# Reading a minibinder interface on a NUDIX domain-containing protein

How does a small protein hold a surface that mixes oily side chains with charges of both signs? This site on a NUDIX domain-containing protein poses that problem, since burying a charge costs its contact with water unless a partner compensates.

Target sequence: MKYSRGLVKKEREQIFKLFMQNTKLKFNEIEKALKIRSNMVSYHLEQMQKEGLIEKKDDYYYLTKEAEKYLPILPHVIGEGLSPLPVVLVAVINDGKILLMKRNRRPYKDYWSMIGGKMLLEESFGQASKRIVEKKAKLNAEFVSINSVLHERVEGDEMVKHSFILFFTKMKTEKTEFRRSEYGDLRWFDLNEIDKLKIIPSDLWLIKNKLDSTIDVKEAYMKEKDGELNSFDVWK

Starting binder: SELRQTYLLIIILLVKKDFDEAKEAIDEARELIKTAPQPKRKQYTLQLLHLAYAVEEIEANGGKVEDGGDFGFLQR

Here is the predicted structure of the unmutated complex.
């Protein structure tokens, strides 16, 4: 490997791990975490800046904008193991038709599926569903319901390759026009036609069995200050 | 471990858009997995498979990665 082992010395791995949990860090915070000589901390930070991985602004260090884009992958490759991915999977409905996407990337490239995506830290189910549909289909639809939860594990080669917690939600829209999507080809289907598609089998099952179901799912806030729990509010 | 450092190296090479080097690092990781403890090999193989998918897809997209790290293997 001609390029590269200096890029990943133990100390630099430790610095990357700090940025998994911290948007910005002062030099002394990095120094405390690494517990090595200050000149070695400076050396590693200087090299990482030179490589375009971090930047310094005022007294703080940050991941560069380009490096920050890769934060979501780090837990999977340098973390303590793989967890199920919590996903909203959204039935967008207009007048008896459902919006599906023919996927253009892994997993399940070339399958038709409902529009879906992972939930963000701060989002309710309605917020996540709306954001993902707006992002992938450029539609502003109205949230209707939380219909089901399906824990799906996908096996291959004698191992679990994917594990999803699918929160099946329903939205409705008056507008049927959508913009071209970089995530795949979008199309409206009559609900009677979807059996004939190369559609992800769990999506088909959910549409056929759960489109008119609802489940009682609560959302709640817990407030905390300095490790002390102050209030608990259930919000619907 | 040398394997985790190689995985991090692959990510760093993706940030730098050095795709040929990332593919070489994937090959090195594949060899390192062969000597890993049996209970962990399946997990390591899956992690590497996901990294290899990321390299392939990002290179095919001209090196562009969306804000928020919208990688296909982290999608449903």

All structures and binding changes here are computed, and none is measured. Substitutions are in the binder, and each mutant is compared with the parent sequence, the best design so far.

## p.Gln75Asn

Q: Is p.Gln75Asn predicted to be neutral for binding?

A: Yes. In the binder's tail, Gln75 only grazes the target. The shorter Asn hydrogen-bonds to the backbone of target Lys118, without evident benefit, so the parent sequence stays.

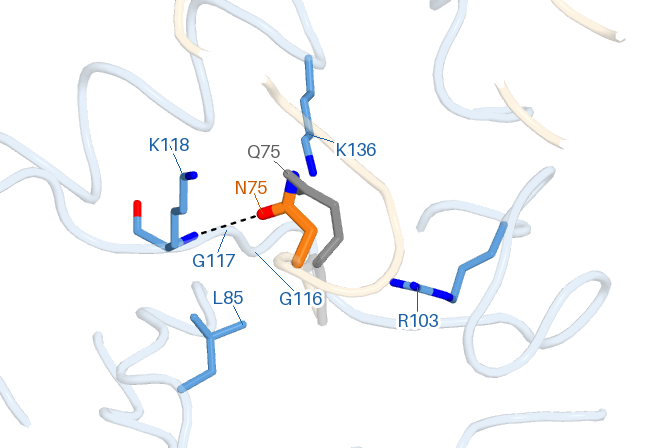
p.Gln75Asn near target Lys118 and Lys136, with the old side chain gray, the new orange and target residues blue. Here and below, any dashes link polar atoms that lie close in one sampled model; the text goes by what most predictions agree on, which may be fewer bonds.

## p.Glu57Gln

Q: Does the p.Glu57Gln mutant lose predicted affinity?

A: No, affinity is about preserved. Either side chain in helix 3 merely brushes target Arg105 and Arg106, so the charge seems to contribute little here. Gln is not retained.

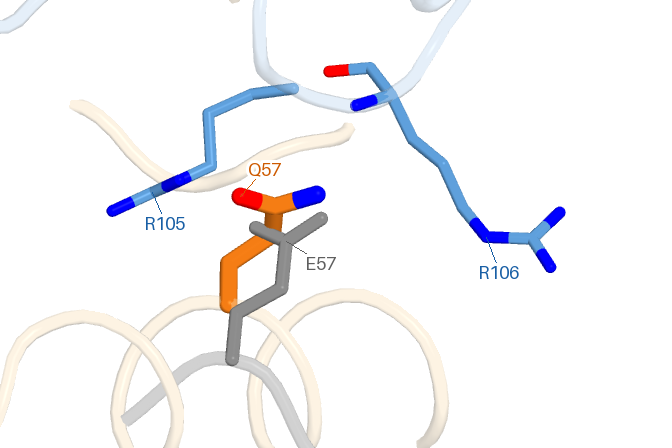
p.Glu57Gln beside target Arg105 and Arg106.

## p.Gln5Ser+p.Val65Ser+p.Gly72Asp

Q: Does this trio weaken modelled binding?

A: Yes, greatly, and no reliable complex emerges. Gln5 in helix 1 originally touches target Val8, and loop residue Val65 lies against target Lys69 and Tyr70. Losing Val65's nonpolar surface may hurt, but its effect is not isolated.

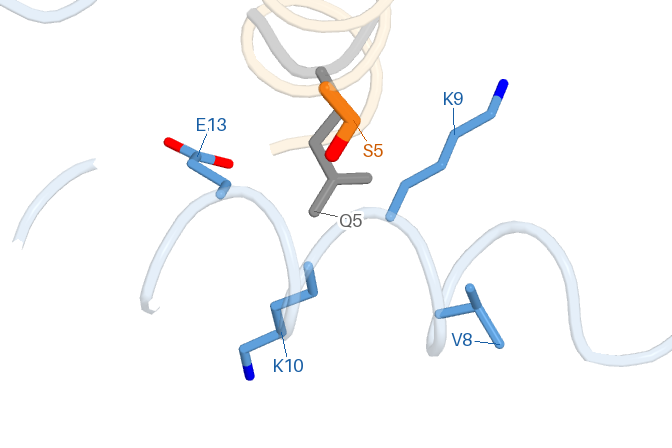
p.Gln5Ser near target Val8 and Glu13.

## p.Glu2Pro+p.Asp67Gly+p.Phe73Asp

Q: Suppose these substitutions were present. Would we expect a poorer binder?

A: Yes, far poorer, with no trustworthy placement. Glu2 and Asp67 hardly reach the target, whereas the tail's Phe73 rests on target Ile73. Trading that oily contact for a charge is a plausible cause.

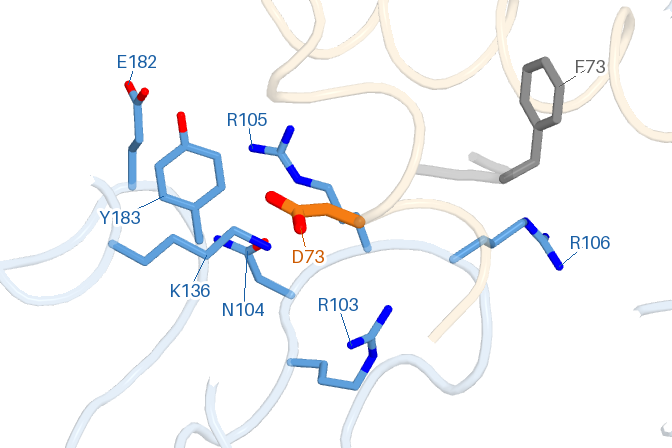
p.Phe73Asp, overlaid on the parent's pose, near target Arg103, Arg105 and Arg106.

## p.Glu21Gln+p.Asp70Glu+p.Arg76Gln

Q: Is this combination neutral in the prediction?

A: No, it is detrimental. The terminal Arg76 lies among target Val87, Phe164 and Leu166, pairing with target Glu152 and Asp203. Neutral Gln leaves that pocket for target Leu120. Position 21 loses its salt bridge to target Lys2, while position 70 swaps target Lys135 for Arg103 and Lys136.

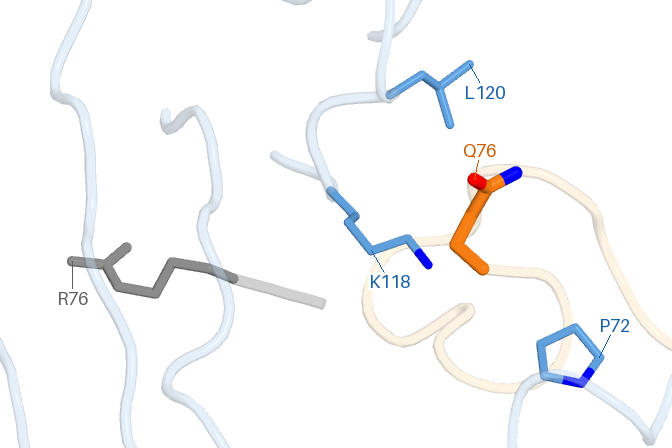
p.Arg76Gln near target Lys118 and Leu120, with the old binder overlaid on the new pose.

## p.Tyr7Glu+p.Lys16Tyr+p.Glu56Asp

Q: Does this mutant lose computed affinity?

A: Yes, a great deal, and its position becomes uncertain. The substitutions disturb Tyr7's contact with target Val77, Lys16's salt bridge to target Glu51 and Glu56's to target Arg106. Any could matter.

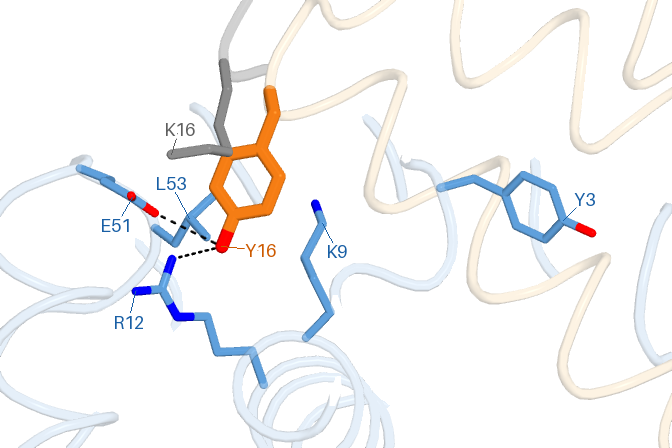
p.Lys16Tyr near target Tyr3 and Glu51.

## p.Asp18Val+p.Glu57Ile+p.Gly72Phe

Q: Do these substitutions weaken predicted binding?

A: Yes. Val18 cannot keep Asp18's hydrogen bond to target Tyr3, and Ile57 finds no steady partner. Gly72 sits near target Arg106, but Phe settles against target Tyr70 and Ile73, suggesting a rearranged tail.

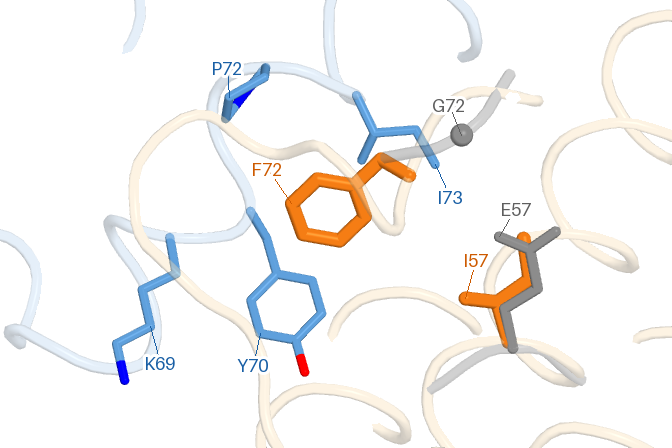
p.Gly72Phe and p.Glu57Ile, with target Tyr70 and Ile73 drawn and the old binder overlaid on the new pose.

## p.Gln5Glu+p.Ile11Gln+p.Lys16Met

Q: With these present, would the modelled binder be poorer?

A: Yes, much poorer, with no dependable pose. In helix 1, Ile11 nestles among target Tyr70, Ile73, Leu74 and Val77, probably an awkward home for polar Gln. Met16 also removes the charge facing target Glu51.

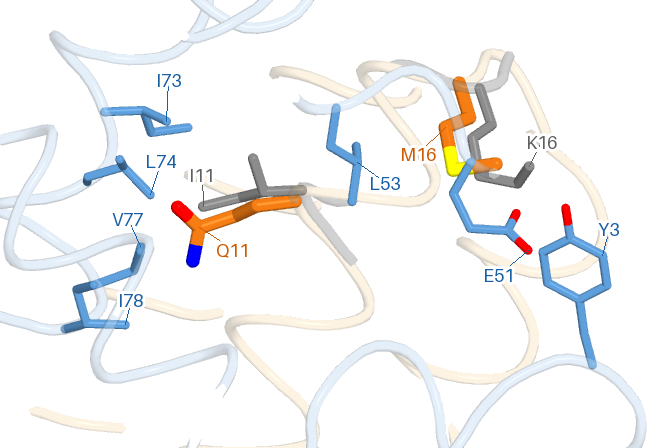
p.Ile11Gln and p.Lys16Met, overlaid on the parent's pose, near target Ile73, Leu74 and Glu51.

## p.Gly72Ala

Q: Is p.Gly72Ala expected to be neutral?

A: No, it is beneficial. Gly scarcely meets target Arg106, while Ala's methyl rests against it and may also steady the tail. Elsewhere, binder Arg4 gains a salt bridge to target Glu80. This becomes the parent sequence.

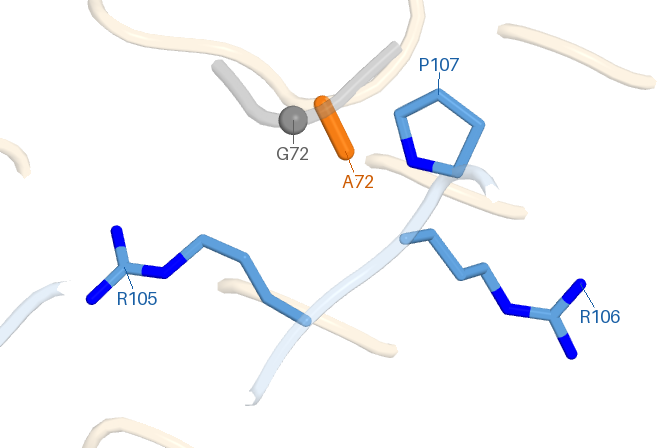
p.Gly72Ala beside target Arg105, Arg106 and Pro107.

## p.Gln5Val+p.Lys17Asn+p.Lys42Arg

Q: Does this mutant lose predicted affinity?

A: Yes, sharply. Each position gives up a polar link: Gln5 to target Glu13, loop residue Lys17 to target Glu66, and Lys42 in helix 3 to the backbone of target Glu158. The losses may add up.

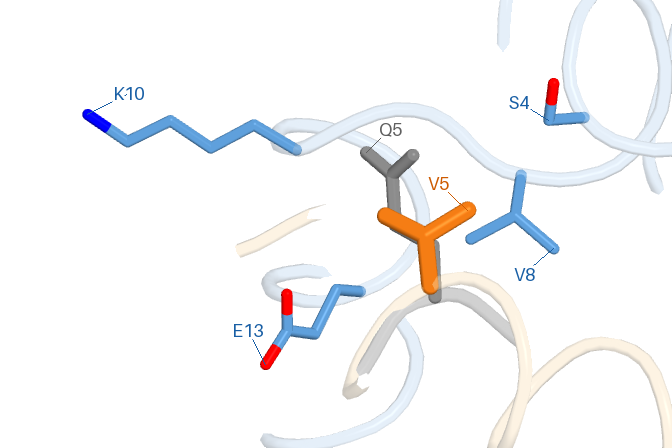
p.Gln5Val near target Val8 and Glu13.

## p.Phe71Arg+p.Leu74Phe+p.Arg76Gln

Q: Do these tail substitutions weaken computed binding?

A: Yes, and the pose shifts. Gln76 has no stable contact. Arg71 leaves Phe71's place on target Tyr70 and Ile73 to pair with target Asp203, while Phe74 takes over that patch. The relocated charge apparently fails to compensate.

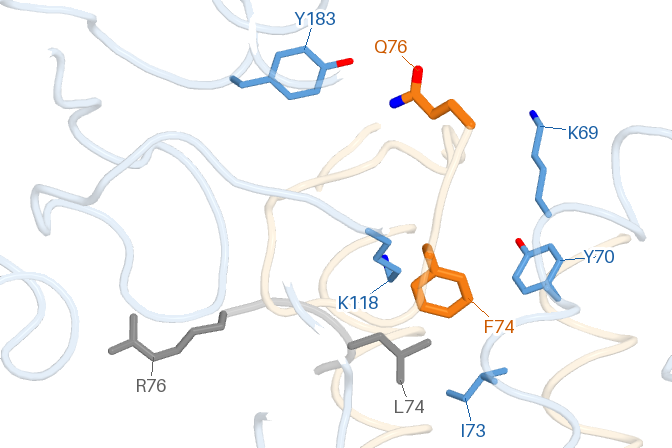
p.Arg76Gln and p.Leu74Phe, with target Tyr70 and Ile73 drawn and the old binder overlaid on the new pose.

## p.Tyr7Phe

Q: Suppose p.Tyr7Phe were present. Would the predicted binder be poorer?

A: No, about as good. The ring's contact with target Val77 loosens, but the hydroxyl appears dispensable. The parent sequence keeps Tyr.

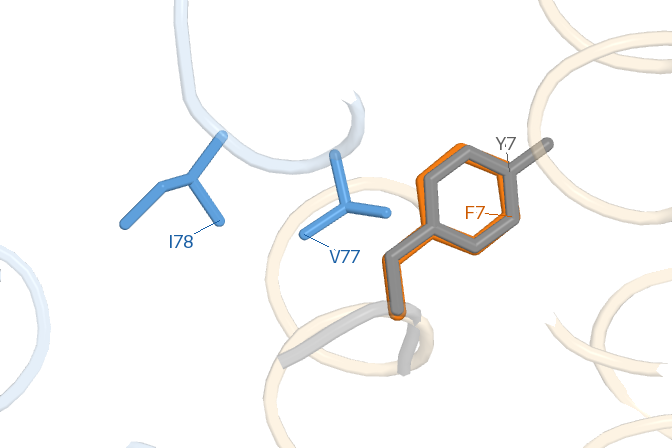
p.Tyr7Phe beside target Val77 and Ile78.

## p.Gln5Ser+p.Gln47Lys+p.Phe73Pro

Q: Is this set neutral for modelled binding?

A: No, it is strongly detrimental. Pro73 abandons Phe73's contacts with target Ile73 and His76, and Ser5 loses the hydrogen bond to target Glu13. In helix 3, position 47 switches its backbone partner from target His76 to Gly79. Both mutants lacking Phe73 fare very badly, making it a suspect.

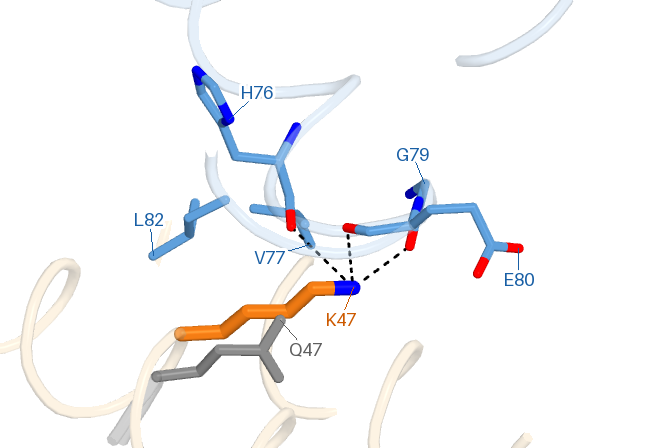
p.Gln47Lys near target His76 and Gly79.

## p.Leu8Val+p.Leu46Val+p.Gln47Lys

Q: Does this mutant lose expected affinity?

A: No, it gains affinity and becomes the parent sequence. Val8 still touches target Glu13 and Phe16, and Val46 adds target Met159 to Leu82 and Lys161. Lys47 bonds to the backbone of target Gly79 while lying along Val77 and Leu82, which suits its long nonpolar stem. Credit cannot be divided.

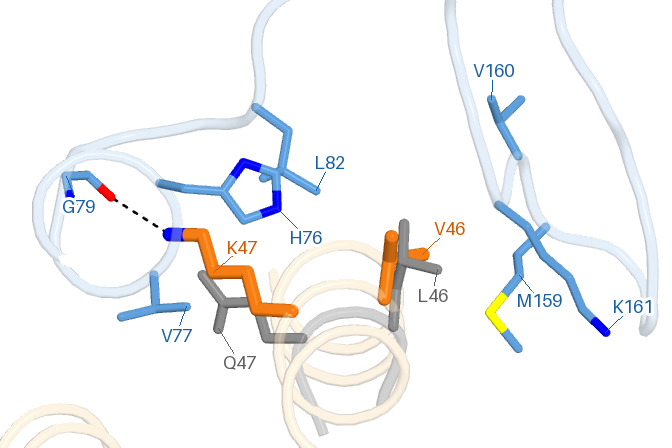
p.Gln47Lys and p.Leu46Val near target Gly79, Leu82 and Met159.

## p.Leu9Arg+p.Lys16Met+p.Gln75Asn

Q: Does this trio weaken predicted binding?

A: Yes. Arg9 gains a salt bridge to target Glu13, but Met16 forfeits the one to target Glu51. Asn75 again reaches target Lys118 and is neutral alone, so the lost Lys16 charge is a reasonable suspect.

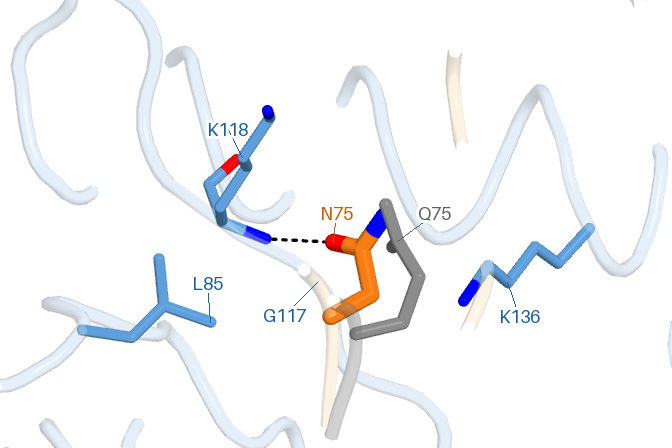
p.Gln75Asn near target Gly117 and Lys118.

## p.Ser1Lys+p.Phe71Val+p.Ala72Leu

Q: With these present, would we expect a poorer binder?

A: Yes. Lys1 finds no lasting partner, Val71 loses target Tyr70, and Leu72 moves from target Arg105 and Arg106 to Tyr70 and Ile73. As with Phe72, bulk may displace the tail.

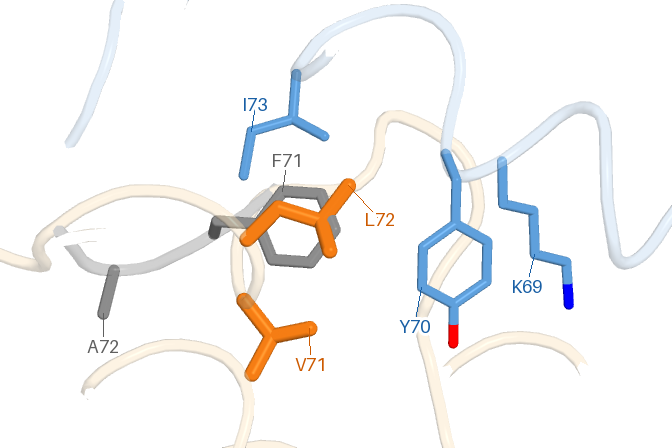
p.Ala72Leu and p.Phe71Val near target Tyr70 and Ile73, with the old binder overlaid on the new pose.

## p.Arg4Lys+p.Gln5Ser+p.Leu9Arg

Q: Are these helix 1 substitutions neutral in the model?

A: No, they are beneficial and give the new parent sequence. Lys4 keeps Arg4's links to target Ile78 and Glu80, and Ser5 hydrogen-bonds to target Glu13. Unlike Leu, Arg9 can pair with that Glu13 and bond to target Ser4, despite nearby target Arg5. Ser5 and Arg9 also occur in poorer mutants, so context evidently matters.

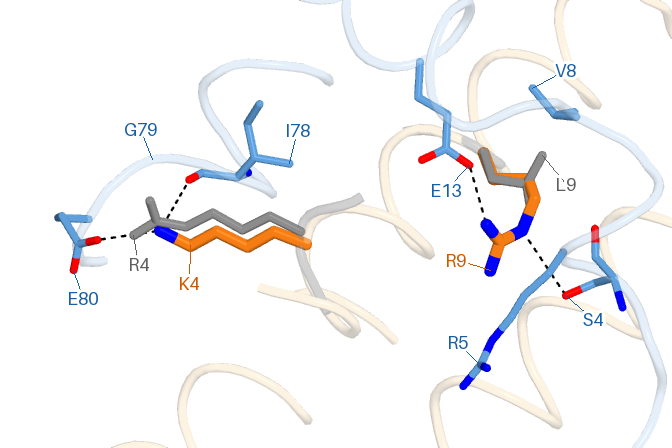
p.Leu9Arg and p.Arg4Lys near target Ser4, Glu13 and Glu80.

## p.Glu24Tyr+p.Asp70Glu+p.Arg76Val

Q: Does this mutant lose computed affinity?

A: Yes, heavily, and it is set aside. Short, uncharged Val76 cannot reproduce Arg76's pairing with target Glu152 and Asp203. Glu70 loses the bridge to target Lys135, and Tyr24 in helix 2 gains contact with target Tyr3, apparently too little to compensate.

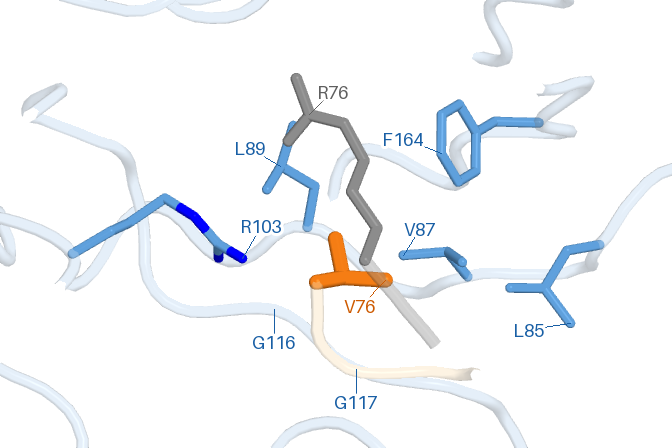
p.Arg76Val near target Val87, Arg103 and Phe164.

## What this target wants

The best design carries p.Arg4Lys+p.Gln5Ser+p.Leu8Val+p.Leu9Arg+p.Leu46Val+p.Gln47Lys+p.Gly72Ala. It is predicted to bind far better than the start, with a confidently modelled interface.

Final binder: SELKSTYVRIIILLVKKDFDEAKEAIDEARELIKTAPQPKRKQYTVKLLHLAYAVEEIEANGGKVEDGGDFAFLQR

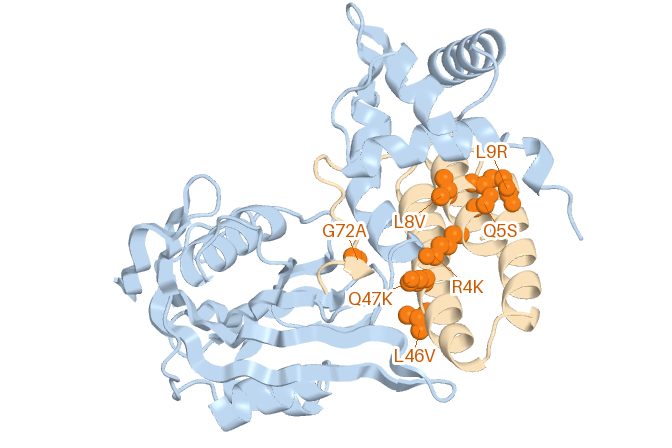
The final complex, with the target pale blue, the binder pale orange and changed side chains as orange spheres.

The predictions favor nonpolar binder residues around target Tyr70 and Ile73, notably Ile11, Val65 and Phe71, with Phe73 retained in the tail. They favor positive side chains facing the target's acids: Lys4 at Glu80, Arg9 at Glu13, Lys16 at Glu51, Lys17 at Glu66, and Arg76 at Glu152 and Asp203. In helix 3, Val46 and Lys47 suit the surface around target Leu82.

Position 72 appears to want small Ala, the only improvement isolated by a single substitution. The other preferences are inferred from combinations. On that evidence, avoid bulk at 72, polar replacements in the oily patch, and removing the charge of Lys16 or Arg76.